# Reading an Antibody Interface on an Archaeal Acylphosphatase

## The surface and the starting binder

The binder covers a face of the target where lysines lie beside a greasy patch, with a few acidic and polar residues around them. The target is an acylphosphatase from Archaea, a small enzyme that cleaves acylphosphates. The binder is an antibody Fv, a heavy and a light variable domain.

Target sequence: MPAVKITVHGIVQGVGYRALVAEIAKQFGIKGYIENMPDGSVEILAIGKKSKIEEFLKLINVDTKHGPQVHKIDSHAEEETDSYDTFEIS

Starting binder: VH: QVQLQQSGADLVRPGASVKLSCTASGFDIDDDIMHWVKQRPEQGLEWIGRIDPENGETKYAPKFQDKATLTADTSSNTAYLQLSSLTSEDTAVYYCGRLLGDESWGQGTTLTVSS VL: DIVMTQSQKLMSTSVGDRVSITCKASQIVTQLIAWYQQKPGQSPKPLIYLMNRRATGVPDRFTGSGSGTDFTLTINNVQSDDLADYFCLQAKENPLTFGAGTKLELK

The two are predicted to dock like this:
């Protein structure tokens, strides 16, 4: 399965962002994980077909008044994998 | 030009089974999750379940667990809803659709279950 | 199951008005809230997804808002073409559940 590593910058820690992304991933059929990083960003491994991952990238670009605010999303392809059966919060 | 074309209206007898179809054009069905929804005037919209056509994985609402079977054929770009042991309560309009993101809904299939 | 309650079954309005249609969840939900418009004999038309994003082709007079358990679809400058049924949907957890709908009609 194709895999993409995603780094999300913004007001994305301590605001419910990881839970929201996990819910989107499960409803959209994306496998992998989401993890807070020490620099305040969030790391996501998204595993699925390229077209599903492209749509997922649009969905996680969240901007809310009193919650998550995404400022920038960086992504790059990773080595293909089937090592995840679900989407996990780390 | 994304479209979901559903099979035509159907009239069936109680106790029978029926298989409704939903054919996509403008996208491949294995690129998204396909949902099925039942609509009756008095009961509104009810989610039946969803299928991931890529791997055949399904989820069902509990009330449809023993009524509905979702399948997909990626070679014909078609999703299917099979309803078994039909009763008058199965008389409804049935929609297929993509939810979240690039949302698309079929035009609906009217199913009538009558003696 | 999460119950989505639209307490207003019927709302009367006039062209040019501002209308707010509400939807209340039986438990806290995330931004996985959608709104649909439906006219007789038609399939539901997507209006809003992820609580506040307009679907393609939806005019900016339609806006979505809310948090926690309380969600609102606002229609500014109501047009005659907006007279329809409106439904909310939660997609936080399975089974996905819809509100019973709010019918918008002219005074």

Residues are numbered sequentially along each chain. In the starting model, heavy Asp30 and Asp31 pair with the target's Lys49, heavy Asp52 and Glu54 pair with its Lys52, and heavy Ile33 rests on its Phe28. The light chain covers target residues Leu20, Glu23, Ile24, Gln27 and Leu59.

All structures and binding outcomes here are computed estimates; none has been measured. Each variant is compared with the parent, the best design so far, and replaces it only if predicted to bind better.

## 1. Heavy D30W, light Q31Y, light N94H

Thinking about heavy D30W with light Q31Y and N94H for the binder. Worth it?

Prediction: Probably not; binding is predicted to fall by a large margin, so the parent stays. In the parent, heavy Asp30 forms a salt bridge with the target's Lys49, light Gln31 packs against Leu20, and light Asn94 hydrogen-bonds to Gln27. The variant has no reliable modelled pose, so its new contacts cannot be read. One likely factor is that tryptophan has no charge to offer Lys49, but the three substitutions cannot be separated.

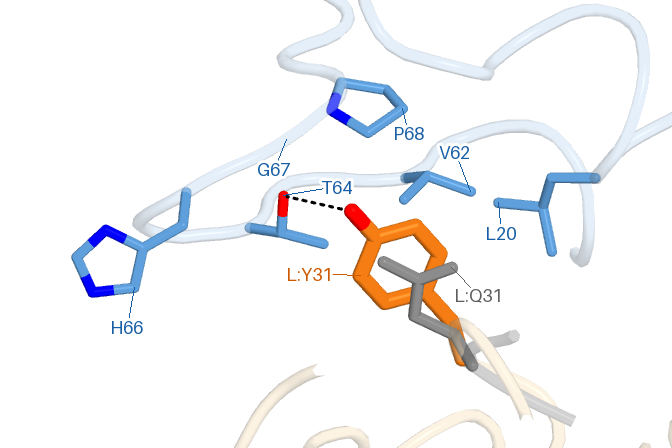
Close-up of light Q31Y, with the old side chain gray, the new one orange and target residues, including Leu20 and Thr64, blue. Here and below, any dashes link polar atoms that lie close in one sampled model; a bond that most other predictions lack is treated as absent in the text.

## 2. Heavy D31S, light L32Y, light E93D

Which direction does predicted binding move with heavy D31S, light L32Y and light E93D?

Prediction: Downward, and far; the parent is kept. Heavy Asp31 bridges to the target's Lys49 and hydrogen-bonds to Ser51, while light Leu32 packs on Glu23. Light Glu93 only grazes Gln27. The variant's placement is too uncertain to show what replaces these contacts. Serine's lack of charge opposite Lys49 may contribute, though the trial does not isolate it.

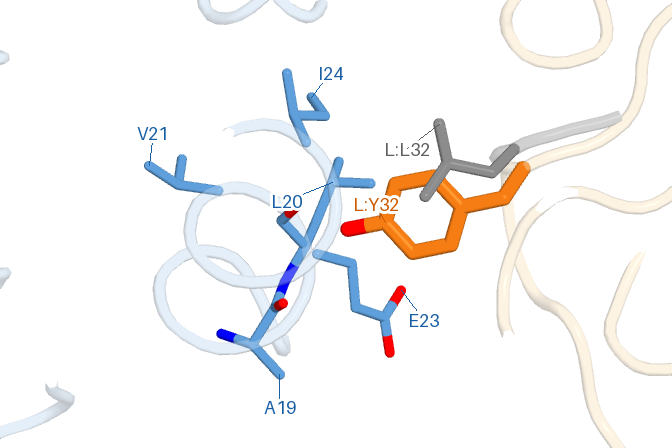
Close-up of light L32Y, the variant laid onto the earlier design's pose, with target residues including Leu20, Glu23 and Ile24.

## 3. Heavy E54D, light K92G

So if I introduce heavy E54D and light K92G, does predicted binding go down?

Prediction: No, it goes up, and this variant becomes the parent. The contacts do not explain why. Heavy Glu54 has a salt bridge with the target's Lys52; Asp54 keeps the charge but only skims Lys49 and Lys52. Light Lys92 lightly touches Glu23 and Gln27, and Gly92 keeps only the touch on Glu23. Nearby, light Thr30 swaps its hydrogen bond to Glu23 for packing on Leu20, while light Gln31 loses its own packing there. Credit belongs to the pair, not to either substitution.

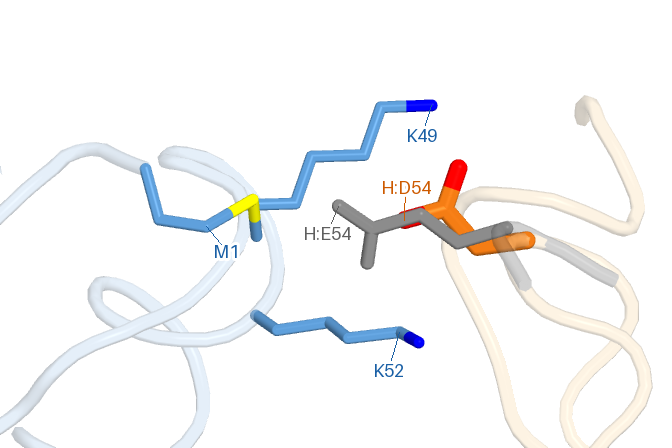
Close-up of heavy E54D, with target residues Met1, Lys49 and Lys52.

## 4. Light I33V

Thinking about light I33V for the binder. Worth it?

Prediction: Probably, yes. A gain in binding is predicted, and the variant becomes the parent. Neither Ile33 nor Val33 has a steady contact with the target. The change appears next door, where light Gln31 again packs on the target's Leu20. Any benefit is therefore probably indirect, perhaps because the slightly smaller valine alters how the loop sits.

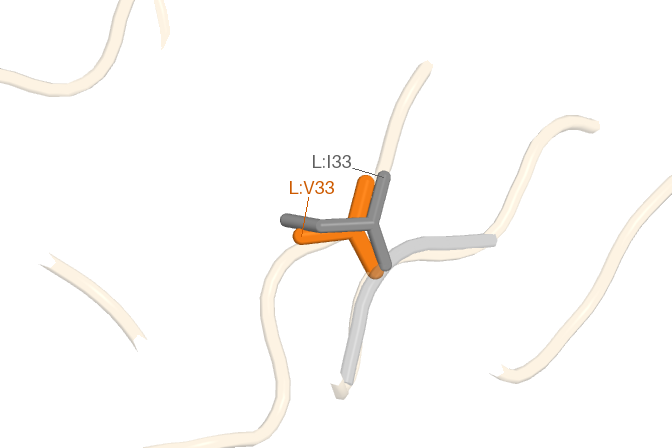
Close-up of light I33V, with no target residue close enough to be drawn.

## 5. Heavy D30Y, light L96Y

Which direction does predicted binding move with heavy D30Y and light L96Y?

Prediction: Downward, by a large margin, so the parent is unchanged. Heavy Asp30 again gives up its salt bridge with the target's Lys49, this time to tyrosine. Light Leu96 makes only slight contact with Gln27. No trustworthy pose emerges for the variant. As with tryptophan at heavy 30, a neutral aromatic cannot replace the acid's charge, a plausible but unisolated cause.

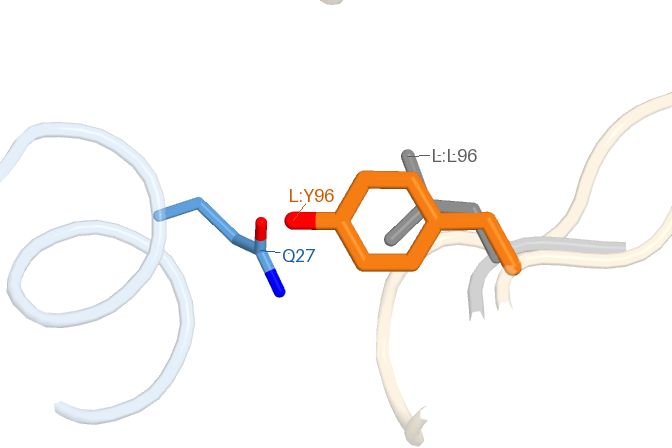
Close-up of light L96Y, the variant laid onto the earlier design's pose, with target residue Gln27.

## 6. Heavy E57W, heavy L100M

So if I introduce heavy E57W and L100M, does predicted binding go down?

Prediction: Yes, it drops sharply, and the parent stays. Heavy Glu57 forms a salt bridge with the target's Lys31, and heavy Leu100 packs on Phe28. The variant's contacts cannot be assigned with any confidence. A bulky, neutral tryptophan probably suits the place beside Lys31 less well than an acid, but the methionine may matter too.

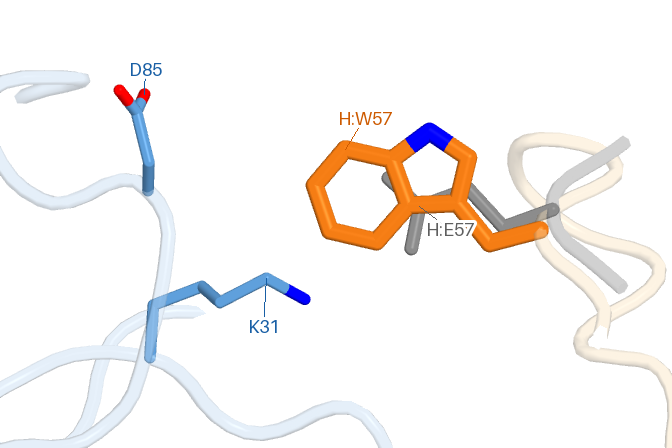
Close-up of heavy E57W, with target residues Lys31 and Asp85.

## 7. Heavy D52Y, light R53Y

Thinking about heavy D52Y with light R53Y for the binder. Worth it?

Prediction: Probably not; binding is predicted to fall steeply, and the parent holds its place. Heavy Asp52 pairs with the target's Lys52. The side chain of light Arg53 hydrogen-bonds to the backbone of Lys58, Leu59 and Asn61 and also packs on Leu59. The variant's pose is unresolved. Tyrosine has fewer hydrogen-bonding groups than arginine, which may hurt at light 53, but the two substitutions remain entangled.

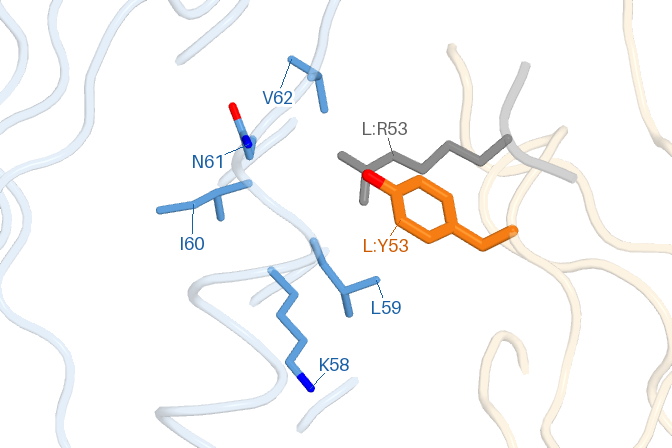
Close-up of light R53Y, with target residues including Lys58, Leu59 and Asn61.

## 8. Light L32N

Which direction does predicted binding move with light L32N?

Prediction: Downward, and strongly; the parent is retained. Light Leu32 packs against the target's Glu23 and Ile24. With Asn32, the model finds no dependable arrangement. This is a single substitution, so the predicted loss belongs to position 32. Polar asparagine is probably a poorer partner for Ile24 than leucine.

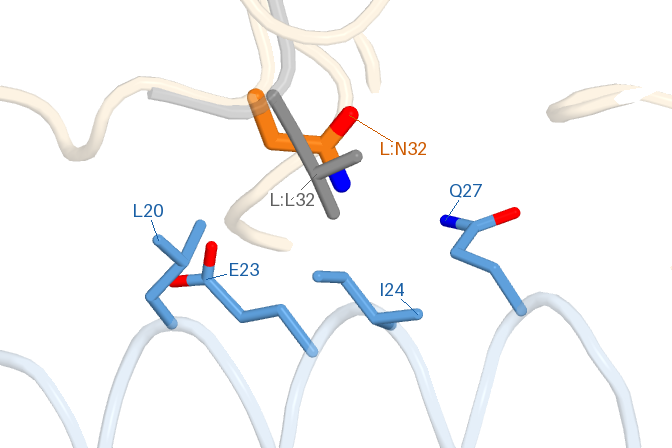
Close-up of light L32N, with target residues Leu20, Glu23, Ile24 and Gln27.

## 9. Light L32K

So if I introduce light L32K, does predicted binding go down?

Prediction: Yes, it drops a long way, and the parent remains. Leu32 starts from the same packing on the target's Glu23 and Ile24. Lysine could in principle attract Glu23, yet the variant has no dependable pose to show such a pairing. The likely cost is placing a charge where a greasy side chain meets Ile24.

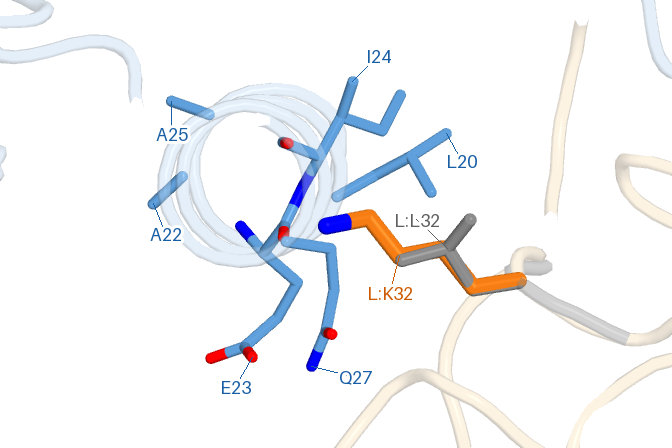
Close-up of light L32K, the variant laid onto the earlier design's pose, with target residues including Glu23 and Ile24.

## 10. Heavy I33F

Thinking about heavy I33F for the binder. Worth it?

Prediction: Probably not; binding is predicted to fall greatly, so the parent does not change. Heavy Ile33 packs on the target's Phe28. Phenylalanine is also greasy, but its complex cannot be modelled dependably. Since it is larger than isoleucine, crowding is a reasonable inference.

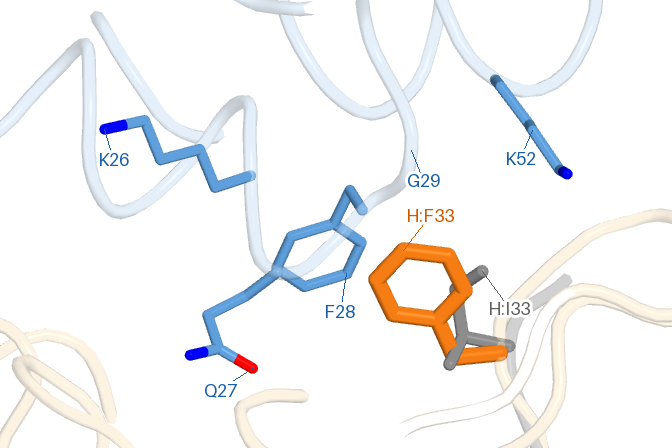
Close-up of heavy I33F, the variant laid onto the earlier design's pose, with target residues including Phe28 and Gly29.

## 11. Heavy D31H, heavy R50Y

Which direction does predicted binding move with heavy D31H and R50Y?

Prediction: Downward, with a large loss; the parent stays. Here the new contacts are readable. His31 still packs on the target's Ser51 but lacks Asp31's salt bridge with Lys49 and hydrogen bond to Ser51. Tyr50 merely brushes Lys26 and Gln27, whereas Arg50's side chain hydrogen-bonds to the backbone of Lys26. Light Leu50 also loses its packing on Ile24. Losing the acid opposite Lys49 is a likely contributor, though not an isolated one.

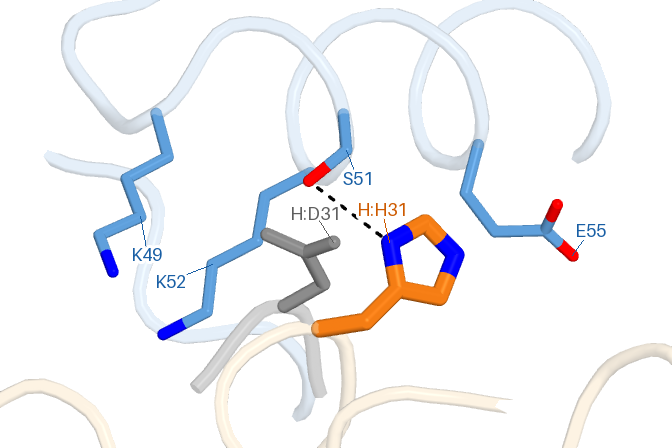
Close-up of heavy D31H, with target residues Lys49, Ser51, Lys52 and Glu55.

## 12. Heavy D52S, heavy D54N, light N52D

So if I introduce heavy D52S and D54N with light N52D, does predicted binding go down?

Prediction: Yes, it falls heavily, and the parent is kept. Heavy Ser52 loses the salt bridge with the target's Lys52. Heavy Asp54 skims Lys49 and Lys52, while Asn54 touches only Lys31, and lightly. Light Asp52 loses Asn52's side-chain hydrogen bond to the backbone of Asp63. Heavy Asp31 also loses its contacts with Ser51, and heavy Arg50 its hydrogen bond to Lys26. A probable factor is that neither heavy 52 nor 54 now offers an acid to Lys52.

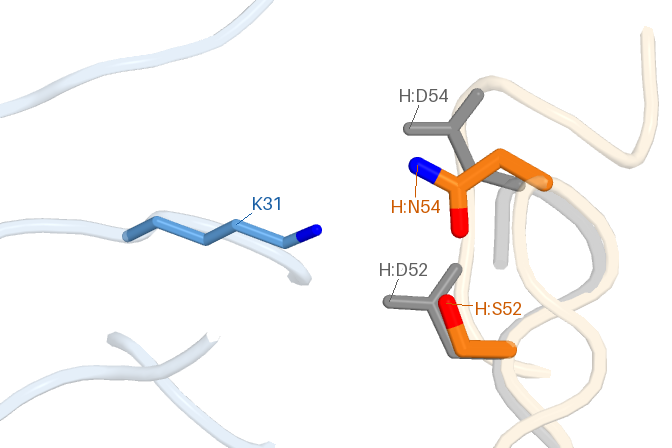
Close-up of heavy D54N and D52S, the old binder laid onto the new pose, with target residue Lys31.

## 13. Heavy I33H

Thinking about heavy I33H for the binder. Worth it?

Prediction: Probably not; binding is predicted to fall far below the parent, which stays. Ile33 again gives up its packing on the target's Phe28, and the histidine variant has no settled pose. Histidine is both more polar and bulkier than isoleucine, so it probably fits this greasy contact poorly.

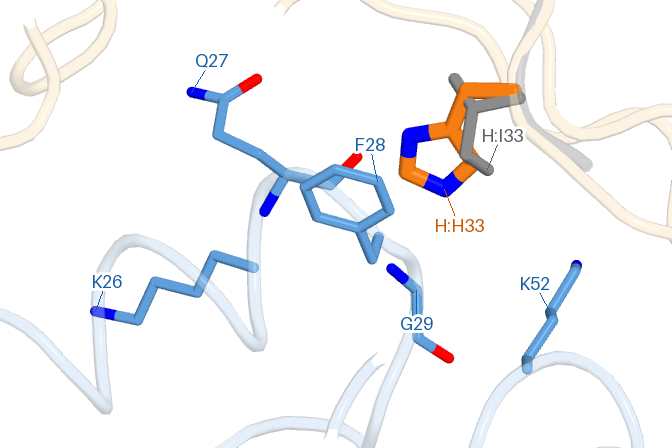
Close-up of heavy I33H, the variant laid onto the earlier design's pose, with target residues including Phe28 and Gly29.

## 14. Heavy D52M, light M51E, light A55H

Which direction does predicted binding move with heavy D52M, light M51E and light A55H?

Prediction: Upward, and the variant becomes the parent. Heavy Met52 gives up Asp52's salt bridge with the target's Lys52 and packs on Gly29, while heavy Asp54 now bridges to Lys52. Light Glu51 barely meets Thr64, where Met51 had packed, and light 55 has no steady contact either way. Heavy Arg50's hydrogen bond to Lys26 and heavy Glu57's salt bridge with Lys31 disappear. Asp54 probably compensates for the acid lost at 52, but the gain belongs to all three substitutions together.

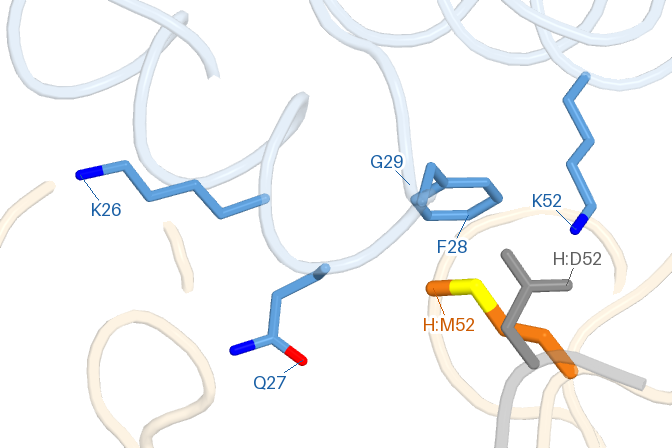
Close-up of heavy D52M, with target residues including Phe28, Gly29 and Lys52.

## 15. Heavy D31H, heavy L99P, light L50Q

So if I introduce heavy D31H and L99P with light L50Q, does predicted binding go down?

Prediction: Yes, it drops markedly, leaving the parent in place. Heavy Asp31 holds the target's Lys49 and Ser51, heavy Leu99 just reaches Phe28, and light Leu50 packs on Leu59. The variant's own contacts stay unresolved. Polar glutamine is probably a weaker match for Leu59, but the trial cannot apportion the loss.

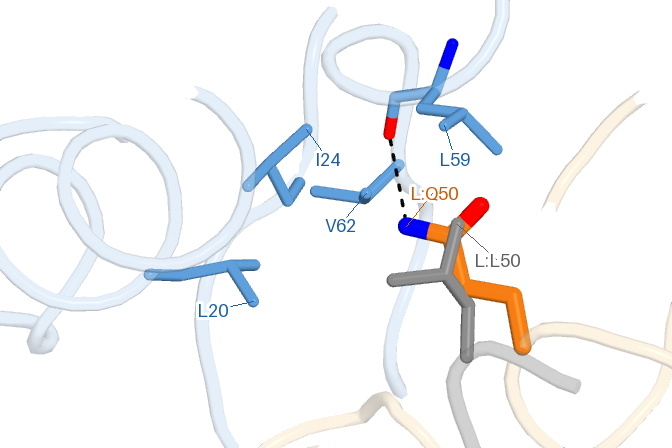
Close-up of light L50Q, with target residues Leu20, Ile24, Leu59 and Val62.

## 16. Heavy D102E

Thinking about heavy D102E for the binder. Worth it?

Prediction: Not for binding; no real change is expected, and the parent is not replaced. Both Asp102 and Glu102 make a backbone hydrogen bond to the target's Glu55, and both place a negative charge near that acid. With charge and contacts both preserved, a flat result is unsurprising.

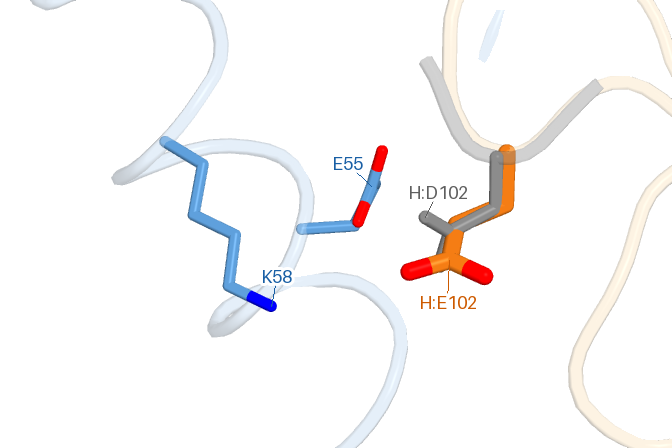
Close-up of heavy D102E, with target residues Glu55 and Lys58.

## 17. Light L32I

Which direction does predicted binding move with light L32I?

Prediction: Downward, by a wide margin; the parent stands. Ile32 keeps Leu32's packing on the target's Glu23 and Ile24 and even adds Leu20. Its neighbours lose ground, however: light Thr30 no longer packs on Ala19 or Leu20, nor light Gln31 on Leu20. The different shape of isoleucine may disturb the loop, but the contacts do not fully account for so large a fall.

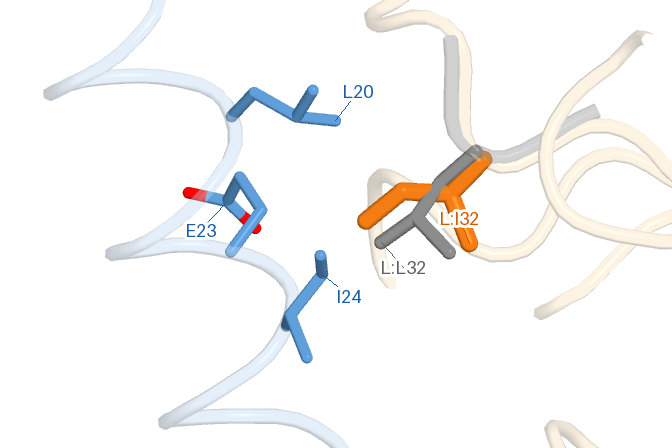
Close-up of light L32I, with target residues Leu20, Glu23 and Ile24.

## The best design and its lessons

The best design overall is the parent from trial 14. It carries heavy D52M and E54D and light I33V, M51E, A55H and K92G, and is predicted to bind far better than the starting binder.

Final binder: VH: QVQLQQSGADLVRPGASVKLSCTASGFDIDDDIMHWVKQRPEQGLEWIGRIMPDNGETKYAPKFQDKATLTADTSSNTAYLQLSSLTSEDTAVYYCGRLLGDESWGQGTTLTVSS VL: DIVMTQSQKLMSTSVGDRVSITCKASQIVTQLVAWYQQKPGQSPKPLIYLENRRHTGVPDRFTGSGSGTDFTLTINNVQSDDLADYFCLQAGENPLTFGAGTKLELK

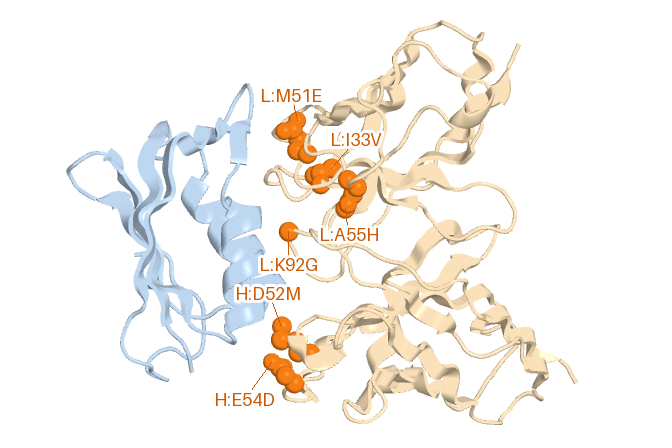
The whole final complex, target pale blue and binder pale orange, with side chains that differ from the start as orange spheres.

The predictions favor acids facing the target's lysines. Heavy Asp30 and Asp31 meet Lys49, and every variant that replaces either one is predicted to fall, though always alongside other substitutions. Heavy Asp54 meets Lys52 in the final model; with it in place, heavy 52 can be methionine.

The greasy contacts look exacting. Heavy 33 favors isoleucine against Phe28, with larger phenylalanine and histidine both predicted to do badly. Light 32 favors leucine beside Glu23 and Ile24: asparagine, lysine and even isoleucine fail alone in the predictions, so greasiness is not enough.

Light Asn52 and Arg53 suit the exposed backbone from Lys58 to Asp63, light Leu50 suits Leu59, and light Asn94 suits Gln27. These roles are less certain, because their substitutions were tried only in combination. Heavy 102 accepts either acid near Glu55; a neutral or basic residue there is untested.

The predictions advise against neutral replacements opposite Lys49, bulk against Phe28, and any change at light Leu32 that merely looks conservative.